User: The target is the ribonuclease P protein component from Candidatus Curtissbacteria.

Target sequence: MLPSKSRLKTSFFRSESKKYKKRVWGKNIVLSFEKGSGQLKAGVVVSKKIAALATRRNRIKRMIYESLRGYQDKLNGDLVIIVKEDLADLKKAEVEKILQPLLKKLI

Starting nanobody, numbered sequentially along the chain: EVQLVESGGGVVQPGGSLRLSCVASRIDYDLDFVAWYRQTPGNQRDWLATILVDDTKDYADSVKGRFTVSRDNAKNTVYLQMNSLRPEDTALYYCRDNLYDYWGQGTLVTVSS

Predicted complex (target, then binder):
Amino acid sequence: MLPSKSRLKTSFFRSESKKYKKRVWGKNIVLSFEKGSGQLKAGVVVSKKIAALATRRNRIKRMIYESLRGYQDKLNGDLVIIVKEDLADLKKAEVEKILQPLLKKLI
Amino acid sequence: EVQLVESGGGVVQPGGSLRLSCVASRIDYDLDFVAWYRQTPGNQRDWLATILVDDTKDYADSVKGRFTVSRDNAKNTVYLQMNSLRPEDTALYYCRDNLYDYWGQGTLVTVSS
Repeated sequence: MLPSKSRLKTSFFRSESKKYKKRVWGKNIVLSFEKGSGQLKAGVVVSKKIAALATRRNRIKRMIYESLRGYQDKLNGDLVIIVKEDLADLKKAEVEKILQPLLKKLI
Repeated sequence: EVQLVESGGGVVQPGGSLRLSCVASRIDYDLDFVAWYRQTPGNQRDWLATILVDDTKDYADSVKGRFTVSRDNAKNTVYLQMNSLRPEDTALYYCRDNLYDYWGQGTLVTVSS
């Protein structure tokens, strides 16, 4: 699981950098990555429009943060993950299958 | 085909307040990842604030404590509340959808001393 200190708390960094900015659009998930020199910092965004219950939103976030395990050494910078569909009924392995191909496009 | 539209700019005295608005040209378009910028002549655009669809927010140090970004999801609108305005805040203000790189046309804020 991605450590809490490697999660974006409440912030997103500047977006005017033209270097190493990359976006990947999946069916259920959008990745926005801005490469930097620091350790991977990731934030997962799930709106109430996508999942009305907080327990469902927290489950989705947890599964995605667990799927980022092992990318701390492969990605350096800030990653925002925007969830576009309620994934709370999926198993962790199913979320990994959705997310891993998208994350590999960032390496 | 989406355009972002800023509004709420104008002339204000130092110490005054303005609220800027940012809307998409299509009401069914989601503003999931919006940021505010400003630009003075001859300079690059400066990032000011970001707001995500889950109300996560971040601010540049130069405006923290004076500016507040917010959203009204029922109106599909993002706001920038600017308080304690200074002459150096005079600029053209833009909103941007940072997922798709859509910019607005800008709204002018003039703080006259």

All structures here are modeled, so every effect on binding is a prediction rather than a measurement.

Tighter or looser binding with isoleucine in place of Asp58 and aspartate in place of Asn98?

Expert: Looser, by prediction. In the starting nanobody, Asp58 in CDR2 rests against the target's Ser11 and Phe12, while Asn98 in CDR3 hydrogen-bonds to target Ser15 and Arg23. The variant has no reliable pose, so the cause is unclear. The starting design remains the parent sequence.

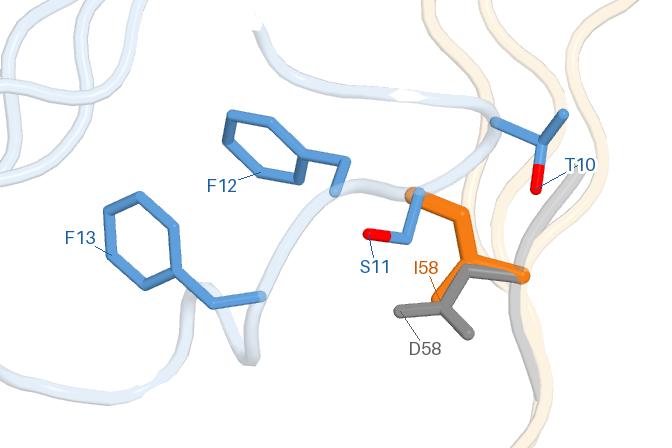
Isoleucine in place of Asp58, overlaid on the parent's pose near target Ser11 and Phe12, with the old side chain gray, the new one orange and target residues blue. The close-ups each come from a single predicted structure, whose polar contacts are dashed; a bond that most other predictions lack is treated as absent in the text.

User: Would tryptophan in place of Phe33 and glutamine in place of Tyr100 be considered affinity-maturing?

Expert: Yes, predicted affinity matures. In CDR1, Phe33 touches target Ile82, whereas the larger tryptophan reaches Phe13 and Val80, plausibly covering more hydrophobic surface. Gln100 in CDR3 keeps tyrosine's contact with target Trp25. Although binder Asp30 loses its salt bridge to Lys49, both substitutions carry forward.

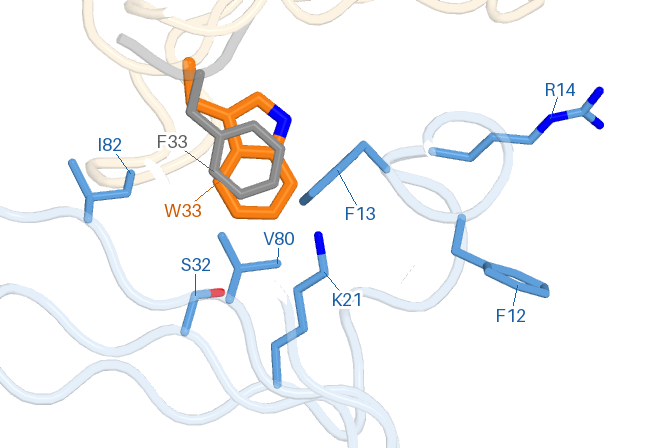
Tryptophan in place of Phe33, with target Phe13, Val80 and Ile82.

User: Would serine in place of Asp32, alanine in place of Arg96 and tyrosine in place of Leu99 be a step backward?

Expert: Yes, modeled binding worsens sharply, with no dependable pose. The variant gives up CDR1 Asp32's salt bridge to target Lys84 and alters Leu99, which lies against the target's Trp25, Val30 and Ile82. Removing Arg96's charge beside target Arg23 might ease repulsion, but does not rescue the combination. The parent sequence stays.

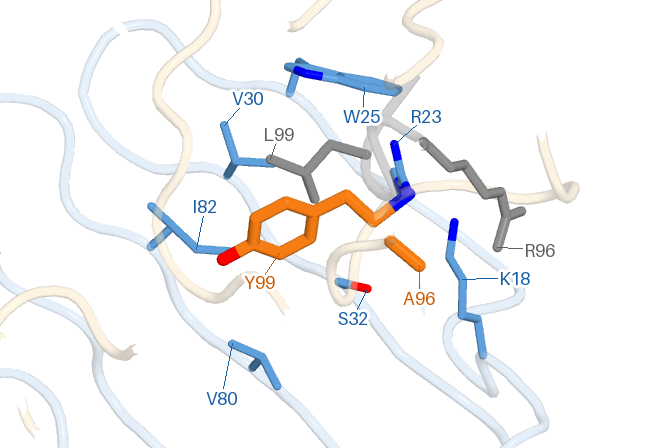
Tyrosine in place of Leu99 and alanine in place of Arg96, with target Arg23, Trp25, Val30 and Ile82.

User: With phenylalanine in place of Asp58, glycine in place of Asn98 and asparagine in place of Gln100, which way does binding move?

Expert: Upward: predicted binding improves greatly. Position 58 trades a salt bridge with target Arg14 for packing against Lys9, Thr10 and Phe13, while Gly98 and Asn100 only graze the target. Binder Trp33 gains target Phe12 and Glu16, and framework Tyr37 hydrogen-bonds to Ser17, though binder Thr56 loses its contacts. Aromatic packing may help, but no substitution is tested alone. This becomes the parent sequence.

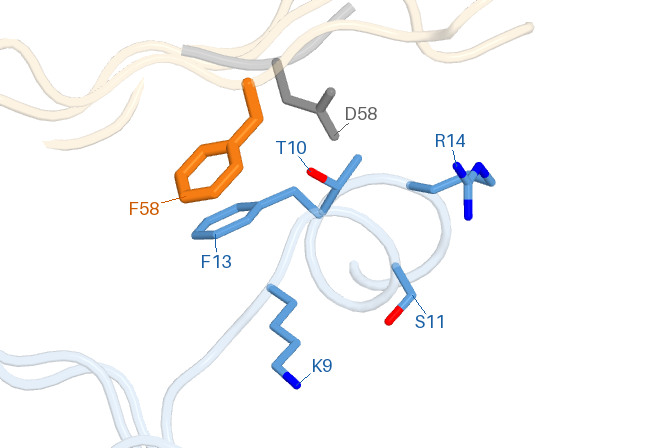
Phenylalanine in place of Asp58, with target Lys9, Thr10, Phe13 and Arg14.

User: Tighter or looser with glycine in place of Asp32, histidine in place of Gly98 and serine in place of Asp101?

Expert: Much looser in the model, and no pose is trustworthy. The bridge to target Lys84 is removed again, and histidine may crowd target Glu16, Lys21 and Arg23. Asp101 in CDR3 only brushes Arg23 to begin with. None is kept.

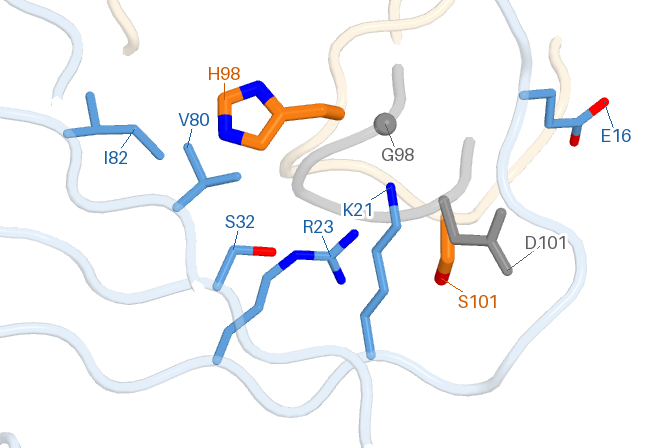
Histidine in place of Gly98 and serine in place of Asp101, with target Glu16, Lys21 and Arg23.

User: Would isoleucine in place of Leu52, serine in place of Arg96 and valine in place of Gly98 mature affinity?

Expert: No, computed affinity erodes badly, leaving no credible pose. In the parent sequence, CDR2's Leu52 contacts target Phe13 and Val45, and Arg96 now pairs with target Glu16. Serine cannot form that salt bridge, and the two beta-branched residues may fit poorly. All three are dropped.

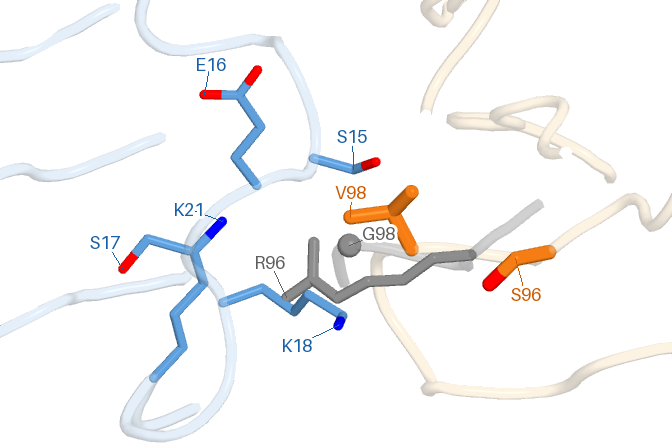
Valine in place of Gly98 and serine in place of Arg96, with target Glu16, Ser17 and Lys21.

User: Would phenylalanine in place of Trp33 and aspartate in place of Phe58 be a step backward?

Expert: Yes, a large predicted one, without a reliable pose. Both reversions shrink the surface available to target Phe13, which Trp33 and Phe58 each touch. That suggests at least one of these rings matters, and the parent sequence retains both.

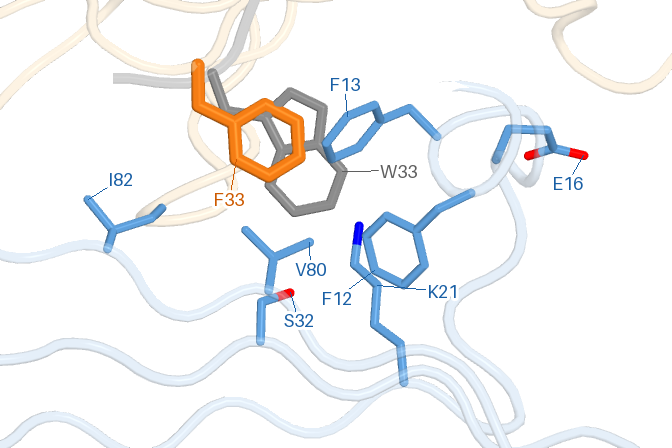
Phenylalanine in place of Trp33, with target Phe12, Phe13, Glu16, Lys21 and Val80.

User: Give the direction of change for methionine in place of Leu52, serine in place of Thr56 and glutamine in place of Asn100.

Expert: Upward: modeled binding improves. Met52 keeps target Val45 but releases Phe13, and CDR2 position 56 has no lasting contact either way. The longer Gln100 settles against target Trp25, a possible source of the gain, although binder Phe58 loses Lys9 and Leu99 loses target Val30. All three enter the parent sequence.

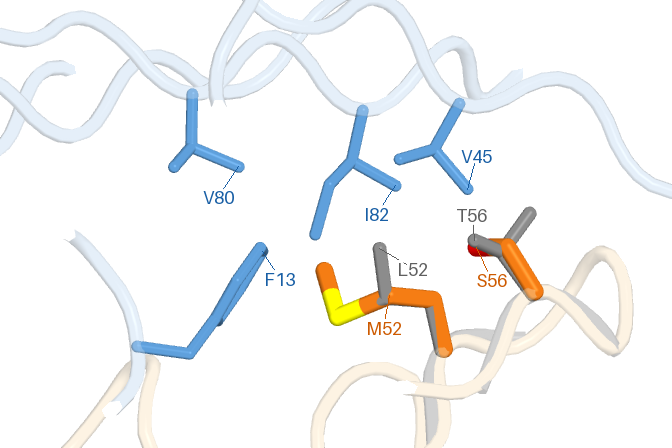
Methionine in place of Leu52 and serine in place of Thr56, with target Phe13 and Val45.

User: Tighter or looser with leucine in place of Trp33, tyrosine in place of Phe58 and leucine in place of Gln100?

Expert: Far looser, as predicted, with no convincing pose. Leucine probably cannot match tryptophan's reach across target Phe12, Phe13, Glu16, Lys21 and Val80, though the changes facing Phe13 and Trp25 could also contribute. The parent sequence stands.

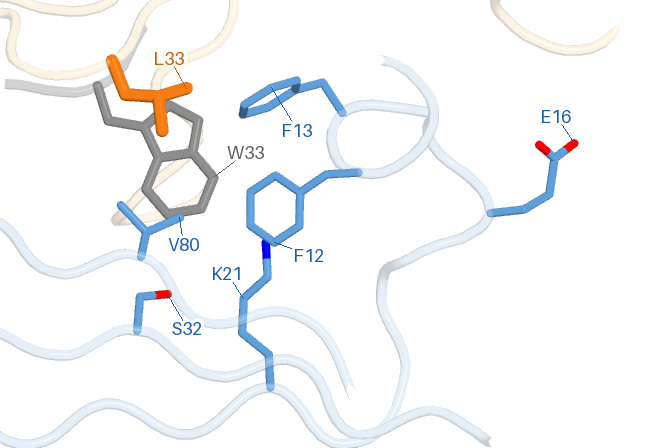
Leucine in place of Trp33, with target Phe12, Phe13 and Val80.

User: Would threonine in place of Asp54 and glycine in place of Leu99 count as affinity-maturing?

Expert: No, expected affinity falls steeply, and the pose is uncertain. Asp54 in CDR2 lies against target Val45. Leu99 makes a backbone hydrogen bond with Arg23 and covers Ile82, hydrophobic packing that glycine cannot supply. Neither substitution is kept.

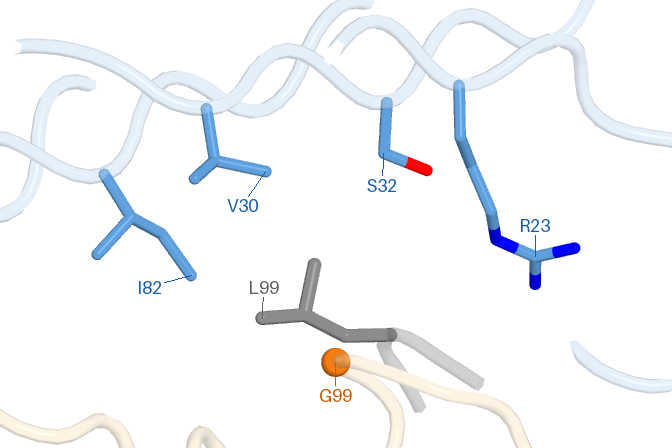
Glycine in place of Leu99, overlaid on the parent's pose near target Arg23 and Ile82.

User: Would serine in place of Thr50 and aspartate in place of Met52 set the binder back?

Expert: Yes, predicted binding is far worse, with no settled pose. Serine lacks the methyl group of CDR2's Thr50, which touches target Phe13, and aspartate's charge probably suits hydrophobic Val45 poorly. The parent sequence is unchanged.

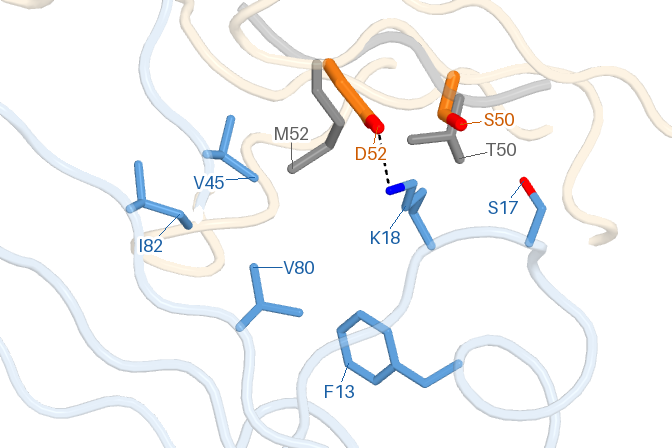
Aspartate in place of Met52 and serine in place of Thr50, with target Phe13 and Val45.

User: Which way does binding go with serine in place of Thr50 and isoleucine in place of Leu99?

Expert: Downward: computed binding deteriorates greatly. Ser50 only skims target Phe13. Ile99 keeps Ile82 and adds target Val30, but loses the backbone bond to Arg23. Binder Trp33 and Tyr37 also let go of Glu16 and Ser17, respectively, suggesting that small shape changes spread across this interface. Both are discarded.

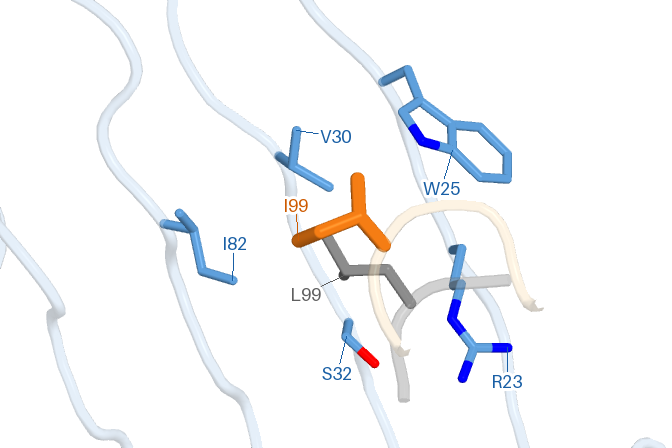
Isoleucine in place of Leu99, with target Arg23, Val30 and Ile82.

User: Tighter or looser with isoleucine in place of Phe58, valine in place of Leu99 and leucine in place of Asp101?

Expert: Much looser by prediction, with no dependable pose. The variant removes a ring from target Phe13, shortens the side chain on Ile82 and loses a negative charge near Arg23. Any of these could matter, and none carries forward.

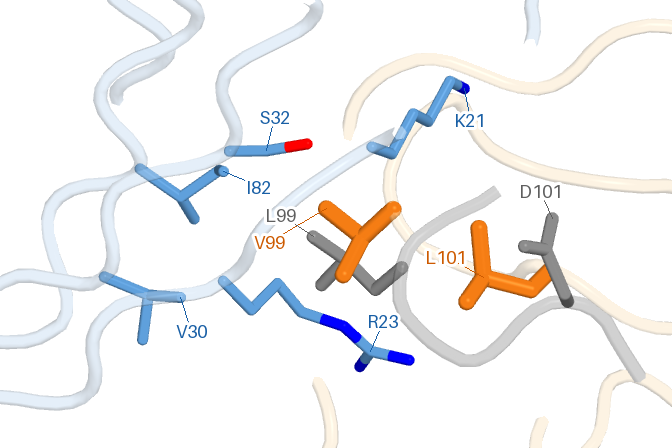
Valine in place of Leu99 and leucine in place of Asp101, with target Arg23 and Ile82.

User: Would tyrosine in place of Arg96, asparagine in place of Gly98 and phenylalanine in place of Leu99 mature affinity?

Expert: No, modeled affinity erodes severely, and the pose shifts. Tyr96 meets target Lys18, Asn98 adds a hydrogen bond to Lys21, and Phe99 spans the target's Trp25, Val30 and Ile82. However, the binder loses its contacts with Glu16 and Ser17 through positions 33, 37 and 96, along with position 99's backbone bond to Arg23. Those losses apparently outweigh the gains, so the parent sequence stays.

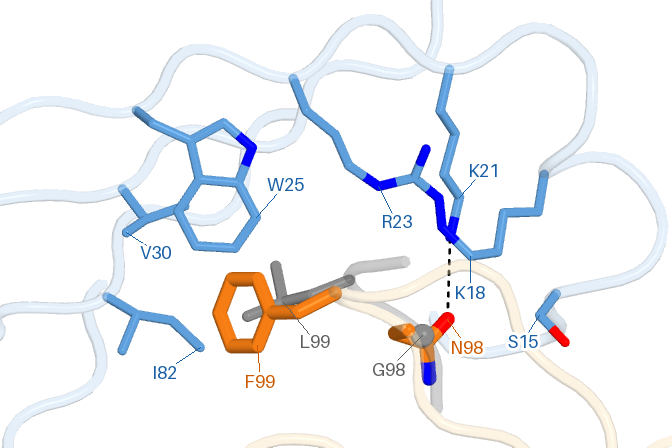
Phenylalanine in place of Leu99 and asparagine in place of Gly98, with target Lys21, Arg23, Trp25 and Ile82.

User: Would asparagine in place of Asp30 and valine in place of Asp54 be a step backward?

Expert: Yes, predicted binding drops heavily, with no credible pose. Neutral asparagine cannot keep CDR1 Asp30's salt bridge to target Lys84. Valine might seem suited to Val45, but removes another negative charge facing a basic target. Neither is adopted.

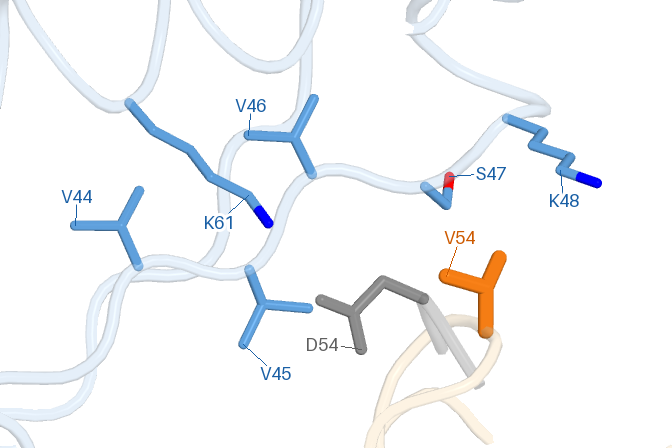
Valine in place of Asp54, overlaid on the parent's pose near target Val45, Lys48 and Lys61.

User: Indicate the direction for serine in place of Asp30, isoleucine in place of Asp54 and tyrosine in place of Arg96.

Expert: Downward: expected binding deteriorates greatly, again without a reliable pose. The side chains that bridge to target Lys84 and Glu16 are replaced, as is the aspartate on Val45, so the cause cannot be narrowed to one. The parent sequence holds.

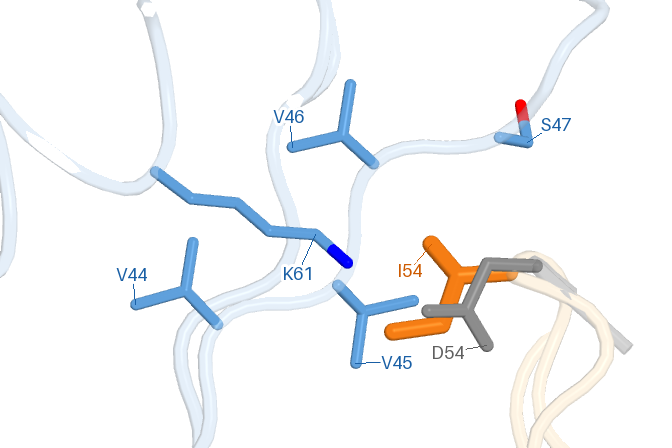
Isoleucine in place of Asp54, overlaid on the parent's pose near target Val45, Ser47 and Lys61.

User: Which design is best overall, and what does this target want?

Expert: The best carries Trp33, Met52, Ser56, Phe58, Gly98 and Gln100. It has a confidently modeled interface and is predicted to bind far better than the start.

Final sequence: EVQLVESGGGVVQPGGSLRLSCVASRIDYDLDWVAWYRQTPGNQRDWLATIMVDDSKFYADSVKGRFTVSRDNAKNTVYLQMNSLRPEDTALYYCRDGLQDYWGQGTLVTVSS

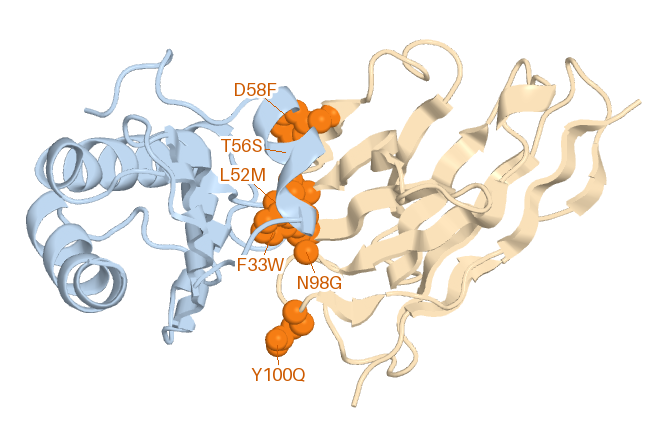
The final complex, with the target pale blue, the binder pale orange and side chains that differ from the start as orange spheres.

The predictions favor surrounding target Phe13 with the binder's aromatic Trp33, Trp47 and Phe58, plus Thr50. They favor methionine at 52 against Val45, leucine at 99 against Ile82, and glutamine at 100 against Trp25. A small glycine at 98 joins Leu99 in backbone bonding to Arg23. Binder Asp30 and Asp32 pair with target Lys84, Arg96 pairs with Glu16, and Tyr37 hydrogen-bonds to Ser17.

The predictions disfavor shrinking Trp33 or Thr50, placing a charge at 52, replacing Asp54 or Leu99, and removing those salt bridges. Because every variant combines substitutions, these preferences for individual positions remain inferences.